# Side-chain substitutions in a minibinder against a nitroreductase

The site on this nitroreductase, from the Terrabacteria group, poses a mixed chemical problem: a binder must cover aromatic and aliphatic side chains while accommodating nearby acidic residues and polar loops. All structures and binding outcomes described here came from computation, and none was measured.

Target sequence: MPEPSFDPSDWEEGLIADMRAHRGRPSQGPLAGHPLLLMFATGAKTGERRRSILTYSVDGDDYIVAGTASGSPVTPAWVANIRANPQVVLEVANETIDATATIVDEGERPSLWDRHVEQLPWFADYPAQITDRVIPLVRLTRRGS

Starting 79-residue binder: QEDEKELRKLNLFAFMDLAAEVAQENKELIREVIKKGDYKEFVPLFRDKAKANGYKVSGSDEELEKIFEKFFKTFFSMQ

Co-folded model of the target and the binder:
């Protein structure tokens, strides 16, 4: 039997499979060891389930994600989705978590951004790249158990 | 010419490493490509990098363009 070849169109499913095998931290490649989560949100326009792969930092019991969108001047669609419906489901280190997504207010944002960069230093450059908008920070809080 | 007779098939991590490396080597280009959503100039750089590293790349330019659009939208969210 010929060995199945990798189809680049399958890269995302491949990354997710590797994340799941390694508690959310890819085993190889440019993201090796990075803390990634899956977030499942409701599409603001369609109502359909939307999946995002996001790097996160930790703040107490909460997870913090940023809407950088690869340095794009356009805010990523998942930010609009969580604004419309803040109830999300997370997969973090192979644990499924019902969570609420809250956009961090202006008073808290500066100190939280600094702590996010302390954990994820490569985020330090995004404010210089994204000058036309404030990069949203989003706090992901477990809904009650 | 420099023909490679035994080029390897891509795997997931080779694909991701090569794409990230090309992007890192061509930062001005990648910013414009992402802004415009037009990956036509990125594809040949990726093919050249892959070949230089012993990999063959299957698929049409148009297929790769669509793949890179989705890849970089996701990848830079993870950076």
């Amino acid at each position: 039997m010929p060995e199945p070849s990798f189809d680049p169109s399958d890269w995302e499913e491949g990354l997710i499979a590797d994340m799941r095998a390694h508690r959310g931290r890819p085993s190889q490649g440019p993201l090796a060891g990075h803390p990634l989560l899956l977030m499942f949100a409701t599409g603001a326009k369609t109502g359909e389930r939307r999946r995002s792969i996001l790097t996160y930092s930790v703040d107490g019991d909460d997870y913090i994600v940023a809407g950088t969108a690869s340095g794009s001047p356009v805010t990523p669609a998942w930010v609009a989705n969580i604004r419309a419906n803040p109830q999300v489901v997370l997969e973090v280190a192979n644990e499924t978590i019902d969570a609420t997504a809250t956009i961090v207010d202006e008073g808290e944002r500066p100190s939280l951004w600094d702590r996010h960069v302390e954990q994820l230093p490569w985020f330090a450059d995004y404010p210089a790249q994204i000058t036309d908008r404030v990069i949203p920070l989003v706090r992901l809080t477990r809904r009650g158990s | 010419q420099e023909d490679e007779k035994e080029l390897r098939k891509l795997n997931l991590f080779a694909f991701m490493d090569l794409a990230a490396e090309v992007a890192q080597e061509n930062k001005e280009l990648i910013r414009e490509v992402i802004k415009k959503g037009d990956y036509k100039e990125f594809v040949p750089l990726f093919r050249d990098k892959a070949k230089a590293n012993g990999y063959k790349v299957s698929g049409s330019d148009e297929e790769l363009e669509k793949i890179f659009e989705k890849f970089f939208k996701t990848f830079f969210s993870m950076q």

In the starting model, binder helices 2 and 5 formed most of the interface, lying against the target's Phe6, Trp11, Leu15, Pro30 and Leu31. The binder's C-terminal end reached target Thr55, Ser70 and Tyr126. Each trial mutated the best design so far and was compared with it.

## 1. Binder positions 12 and 76

The pair p.Leu12Phe + p.Phe76Trp was computed to be strongly unfavorable. In helix 2, Phe12 retained leucine's packing on target Phe6, Trp11 and Gly14 and added Leu15 and Asp18. In helix 5, Trp76 stayed on target Ser70 but lost a backbone hydrogen bond to Tyr126. Binder Phe13 also left target Gly29, suggesting that the larger rings disturbed the fit.

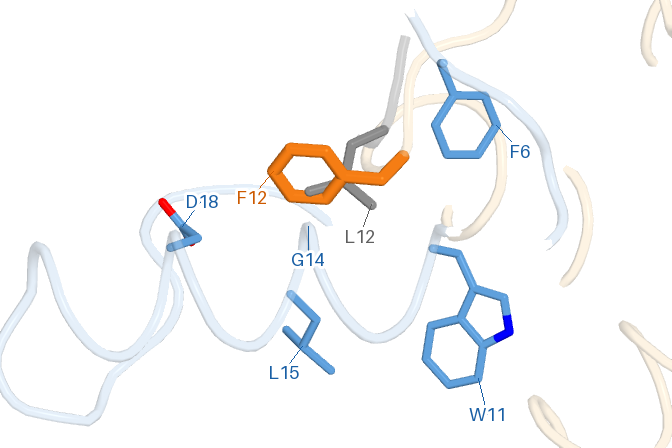
Binder p.Leu12Phe near target Phe6, Trp11 and Asp18, with the old side chain gray, the new one orange and target residues blue. Each close-up shows one of several predicted models, with close polar atoms joined by dashes; some don't hold up in repeat predictions, and the text doesn't count them.

## 2. Binder positions 34 and 79

With p.Ile34Leu + p.Gln79Asp, predicted binding was much weaker. Position 34 only grazed target Ser70 in either form. The terminal Asp79 contacted target Phe123 and Tyr126 but lost glutamine's backbone hydrogen bond to Trp122, and binder Phe75 left target Pro30. An added carboxylate may have suited these aromatic surroundings poorly.

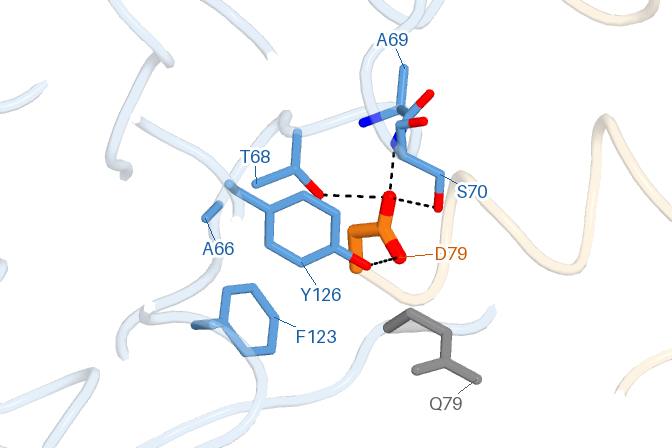
Binder p.Gln79Asp near target Phe123 and Tyr126, with the old binder laid onto the new pose.

## 3. Binder positions 12 and 79

The mutations p.Leu12Ser + p.Gln79Lys were expected to reduce affinity sharply. The small, polar Ser12 no longer reached target Phe6. Lys79 kept the backbone hydrogen bond to target Tyr126 but exchanged that to Trp122 for packing. Lost nonpolar coverage or the added charge could have been responsible.

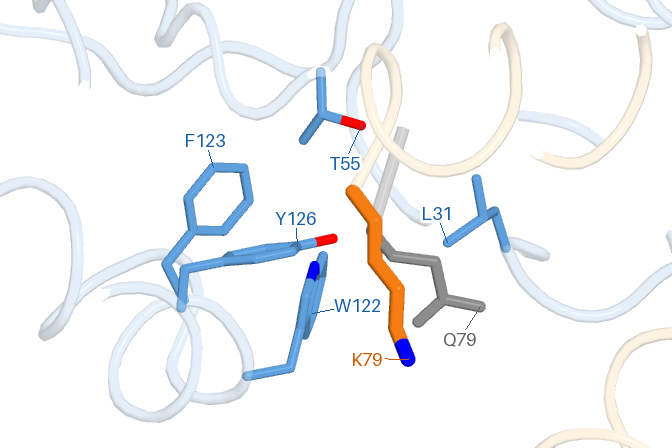
Binder p.Gln79Lys near target Trp122, Phe123 and Tyr126.

## 4. Binder positions 17 and 78

Predicted binding was far weaker for p.Asp17Val + p.Met78Val, and the complex could not be modelled reliably. Asp17 had rested on target Gly29, while Met78 had packed among target Leu15, Leu31, Leu36 and Ile53. Valine probably lacked methionine's reach, and its branching is also less suited to helices.

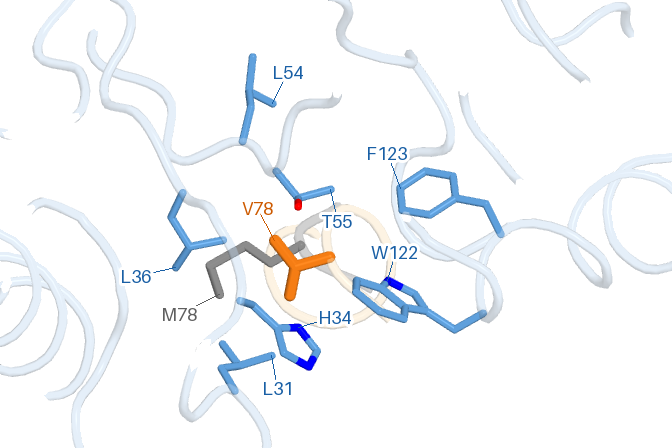
Binder p.Met78Val near target Leu31, Leu36 and Thr55.

## 5. Binder positions 12, 15 and 71

The combination p.Leu12Asn + p.Phe15Tyr + p.Phe71Trp was computed to be highly unfavorable, leaving the binder's placement uncertain. All three original side chains had packed on target Trp11. New polar groups at positions 12 and 15 may have been costly to bury, but individual effects were unresolved.

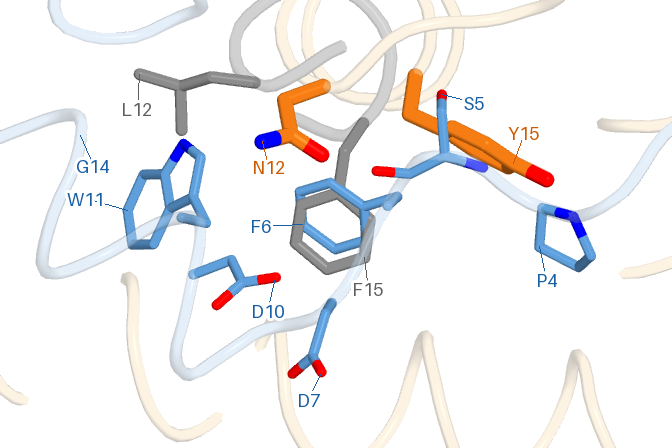
Binder p.Leu12Asn and p.Phe15Tyr near target Phe6, Trp11 and Gly14.

## 6. Binder positions 16 and 78

A large reduction in affinity was expected from p.Met16Gly + p.Met78Glu, which gave no dependable binding geometry. Glycine removed the side chain that had covered target Leu15 and Pro30 and may have loosened helix 2. Glutamate introduced a charge where Met78 had met aliphatic target residues.

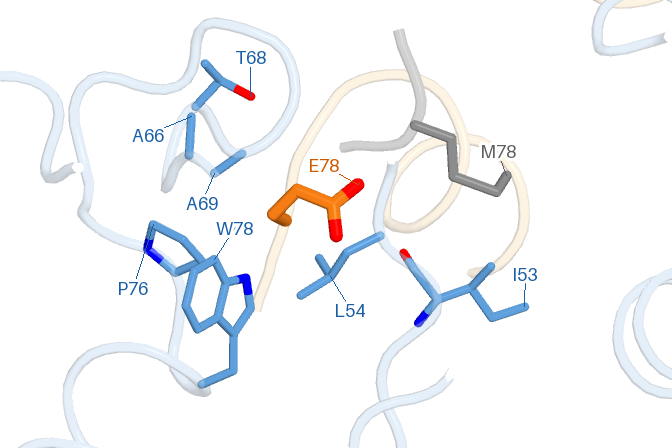
Binder p.Met78Glu with target Ile53, Leu54 and Trp78, the variant laid onto the earlier design's pose.

## 7. Binder positions 13, 15 and 17

For p.Phe13Ile + p.Phe15Tyr + p.Asp17Pro, predicted binding was much weaker and the modelled arrangement was unreliable. Phe13 had covered target Asp18, Gln28 and Gly29, and Phe15 had covered target Phe6, Pro8 and Trp11. Proline, lacking a backbone NH, may have distorted the helix carrying both positions.

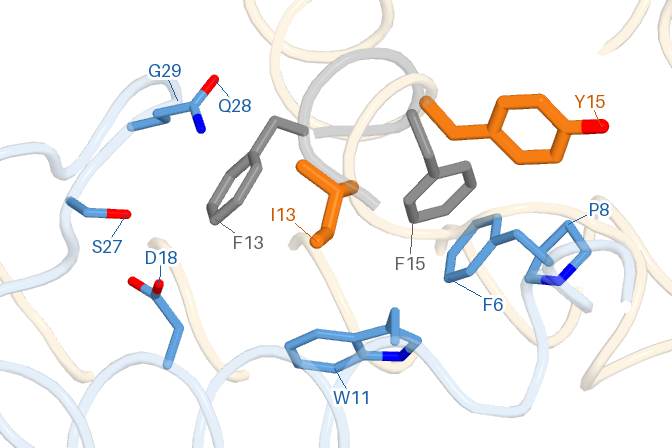
Binder p.Phe13Ile and p.Phe15Tyr near target Trp11 and Gln28, the variant laid onto the earlier design's pose.

## 8. Binder positions 10 and 76

The pair p.Leu10Gln + p.Phe76Tyr was computed to be unfavorable. Gln10 gave up leucine's marginal contact with target Phe6 and Pro8. Tyr76 still packed on target Ser70 but lost its backbone hydrogen bond to that residue. Binder Leu12 left target Phe6 and Gly14, and a new salt bridge from binder Lys9 to target Asp18 apparently did not compensate.

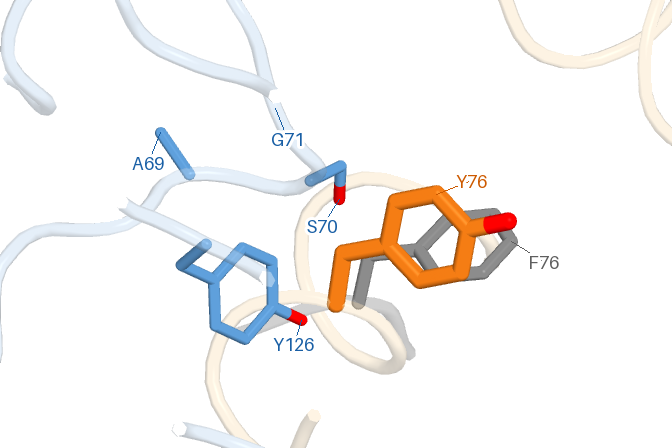
Binder p.Phe76Tyr near target Ser70 and Tyr126.

## 9. Binder positions 13 and 16

Introducing p.Phe13Asn + p.Met16Leu was expected to reduce affinity greatly. Asn13 kept target Gln28 but lost Asp18 and Gly29, while Leu16 kept target Pro30 but lost Leu15. Both replacements had less reach, which plausibly left this surface poorly covered.

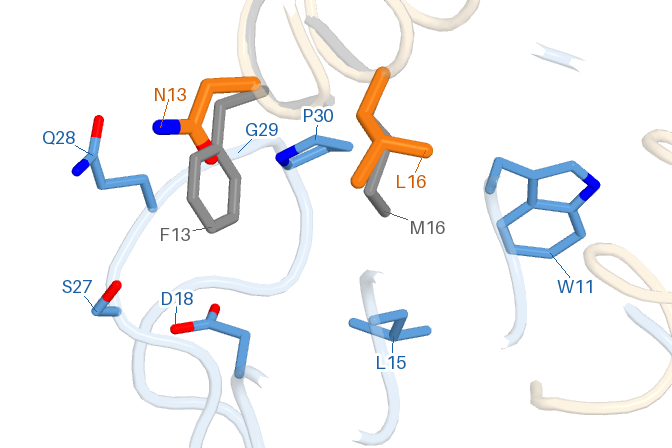
Binder p.Phe13Asn and p.Met16Leu near target Leu15, Gln28 and Pro30.

## 10. Binder positions 10, 67 and 76

Predicted binding became far weaker with p.Leu10Val + p.Ile67Tyr + p.Phe76Leu. Val10 remained peripheral, and Tyr67 kept target Pro8 but lost Ser9. Leu76 packed on target Ala69 and Ser70 without the earlier backbone hydrogen bonds. Binder Phe15 left target Trp11 and binder Lys70 lost its salt bridge to target Glu12, suggesting a widespread disturbance.

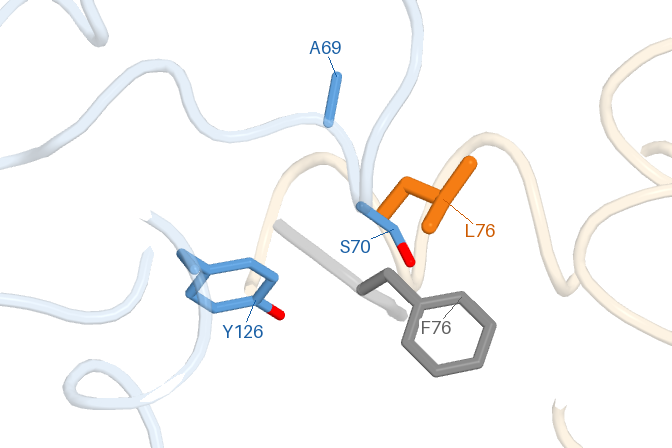
Binder p.Phe76Leu near target Ala69, Ser70 and Tyr126.

## 11. Binder positions 12, 17 and 70

The set p.Leu12Phe + p.Asp17Tyr + p.Lys70Arg was computed to be very unfavorable, with no trustworthy model of the complex. Arginine preserved the charge that had paired with target Glu12. The new rings may have crowded helix 2 near target Gly14 and Gly29, although no reliable contacts were available to confirm this.

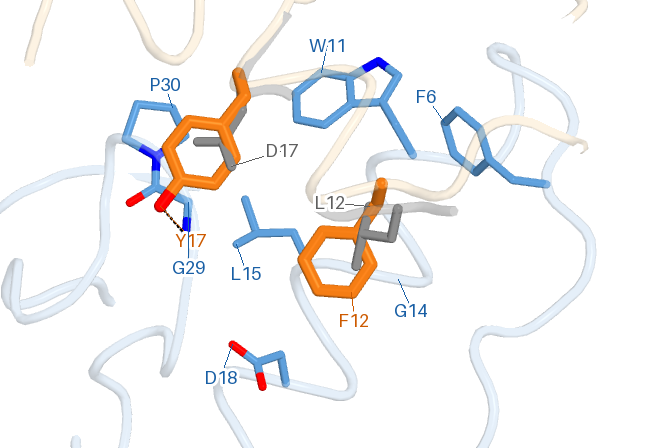
Binder p.Leu12Phe and p.Asp17Tyr near target Trp11, Gly14 and Gly29.

## 12. Binder positions 15 and 78

Affinity was expected to fall steeply with p.Phe15Leu + p.Met78Asp, and the binder could not be placed with confidence. Leucine removed the ring beside target Phe6 and Trp11. Aspartate, like valine and glutamate before it, probably could not reproduce Met78's extended nonpolar packing.

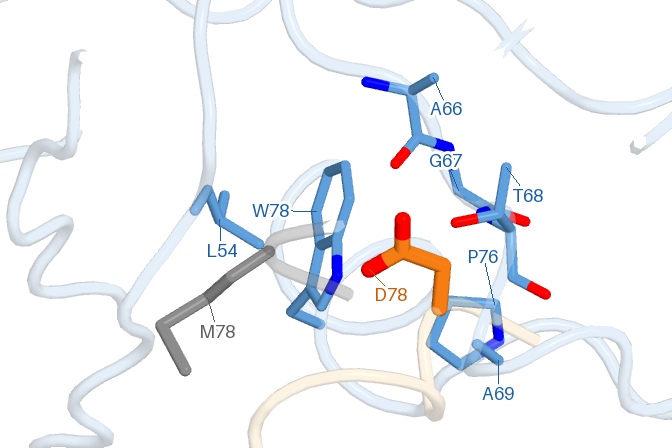
Binder p.Met78Asp with target Leu54, Thr68 and Trp78, the variant laid onto the earlier design's pose.

## 13. Binder positions 15 and 75

With p.Phe15Lys + p.Phe75Leu, predicted binding was much weaker and the docking was uncertain. Lysine brought a charge to a position that had faced nonpolar target rings. Leucine offered less surface than Phe75 had presented to target Pro30 and Leu31. Either could have undermined the interface.

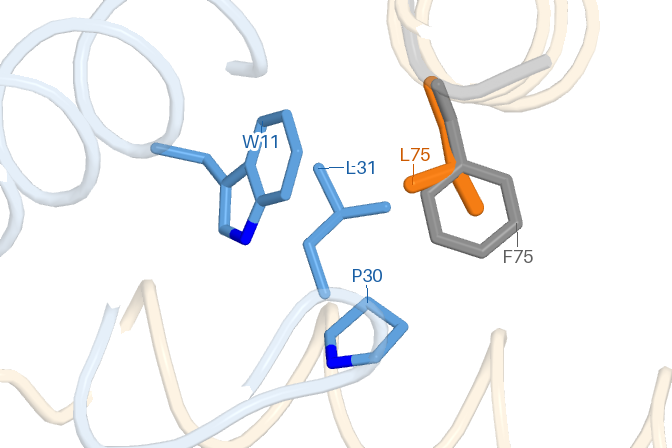
Binder p.Phe75Leu near target Trp11, Pro30 and Leu31.

## 14. Binder positions 11, 17 and 34

The combination p.Asn11Gln + p.Asp17Asn + p.Ile34Arg left predicted binding essentially unchanged and was not retained. Asn17 stayed on target Gly29. The formerly peripheral positions 11 and 34 gained hydrogen bonds to the target backbone, Gln11 at Ser5 and Arg34 at Ala69 and Ser70. The binder shifted, gaining salt bridges but drawing its Leu12 off target Phe6 and Gly14, so gains and losses may have cancelled.

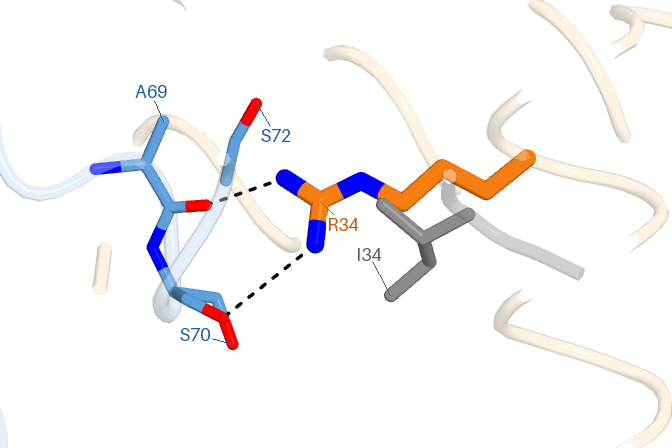
Binder p.Ile34Arg near target Ala69, Ser70 and Ser72.

## 15. Binder positions 63, 71 and 74

The set p.Glu63Lys + p.Phe71Trp + p.Thr74Val was computed to be favorable and was carried forward. Glu63 had made no stable target contact, whereas Lys63 formed a salt bridge with target Asp7. Trp71 offered a broader ring to target Trp11. Val74, with a methyl replacing threonine's hydroxyl, packed on target Trp11 and Glu12 instead of Trp11 and Ile53. Binder Met16 also reached target Trp11. Charge pairing and better nonpolar packing may both have contributed. The result also showed that Trp71, present in trial 5, could be accommodated.

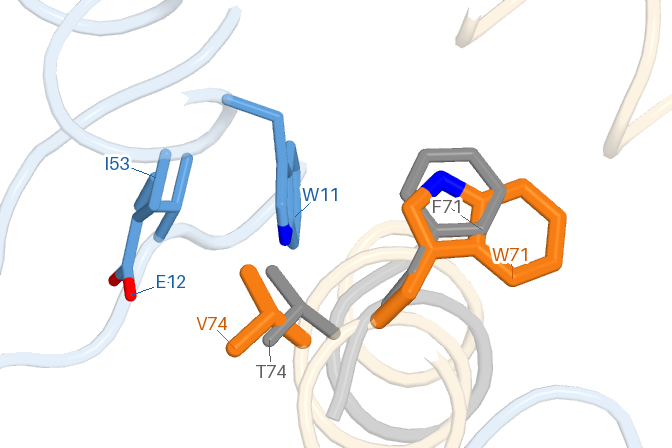
Binder p.Thr74Val and p.Phe71Trp near target Trp11, Glu12 and Ile53.

## 16. Binder positions 10 and 74

Relative to this new design, p.Leu10Ile + p.Val74Thr was expected to reduce affinity. Ile10 packed more fully on target Phe6, but the restored Thr74 lost target Glu12, and binder Met16 left target Trp11. This was consistent with a preference for valine at position 74, although the accompanying mutation prevented a firm assignment.

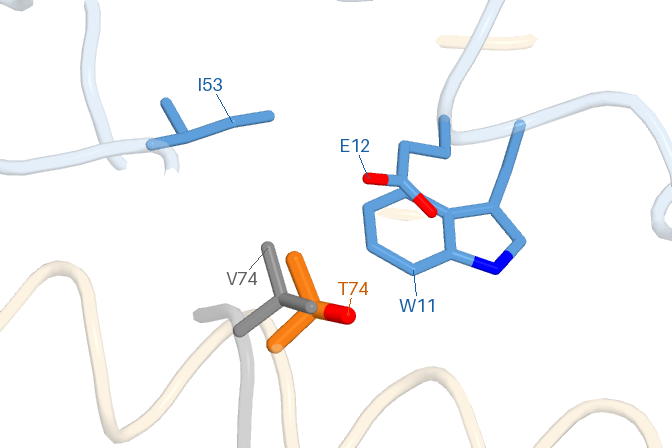
Binder p.Val74Thr near target Trp11, Glu12 and Ile53.

## 17. Binder positions 59 and 70

Predicted binding was stronger with p.Gly59Val + p.Lys70Arg, and both mutations were kept. Val59 gave a previously unengaged loop position a nonpolar contact with target Pro8. Arg70 maintained the salt bridge to target Glu12, although it lay near the like-charged target Arg51. The added packing was a plausible source of the gain, but neither mutation was tested alone.

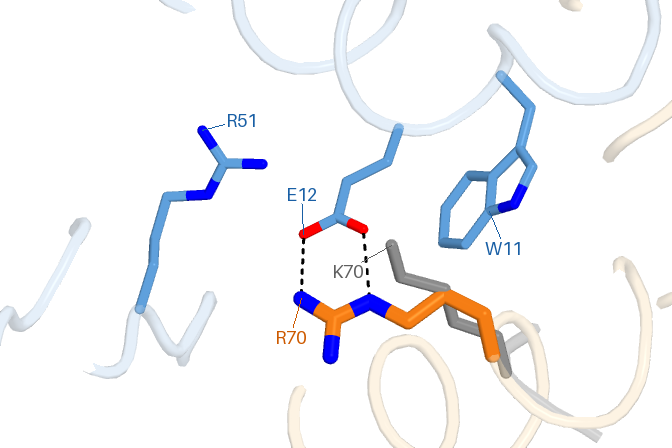
Binder p.Lys70Arg near target Trp11, Glu12 and Arg51.

## Final design and interface preferences

The best design overall carried p.Gly59Val + p.Glu63Lys + p.Lys70Arg + p.Phe71Trp + p.Thr74Val. Its interface was modelled with confidence, and its predicted binding was far stronger than that of the starting design.

Final binder sequence: QEDEKELRKLNLFAFMDLAAEVAQENKELIREVIKKGDYKEFVPLFRDKAKANGYKVSVSDEKLEKIFERWFKVFFSMQ

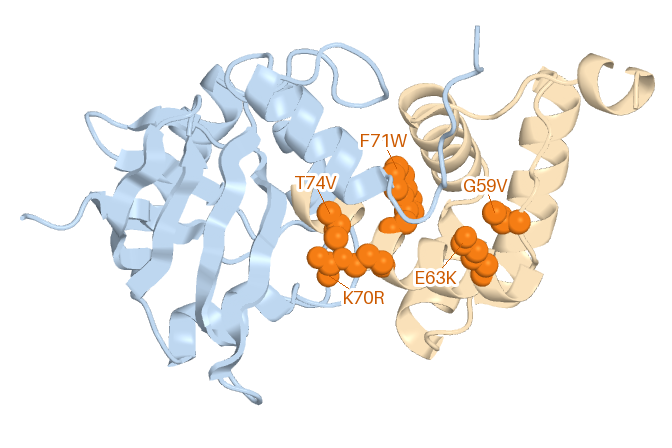
The final complex, with the target pale blue, the binder pale orange and side chains differing from the start as orange spheres.

Because mutations were always combined, preferences at single positions remained inferences. The predictions favored nonpolar enclosure of target Trp11 by binder Leu12, Phe15, Trp71, Val74 and Met78, with the long, flexible Met78 also reaching target Leu15, Leu31 and Ile53. They favored keeping binder Phe13, Met16 and Phe75 against the target loop from Gln28 to Leu31. Binder Phe76 and a neutral Gln79 supported backbone hydrogen bonding around target Ser70 and Tyr126.

At the edge of the site, the predictions favored aliphatic binder residues at positions 59 and 67 against target Pro8, and positive charges at 63 and 70 opposite target Asp7 and Glu12. They disfavored variants that shortened the central nonpolar side chains or made them polar, enlarged binder positions 12 or 76, placed glycine or proline in helix 2, or put a charged side chain at binder positions 15, 78 or 79.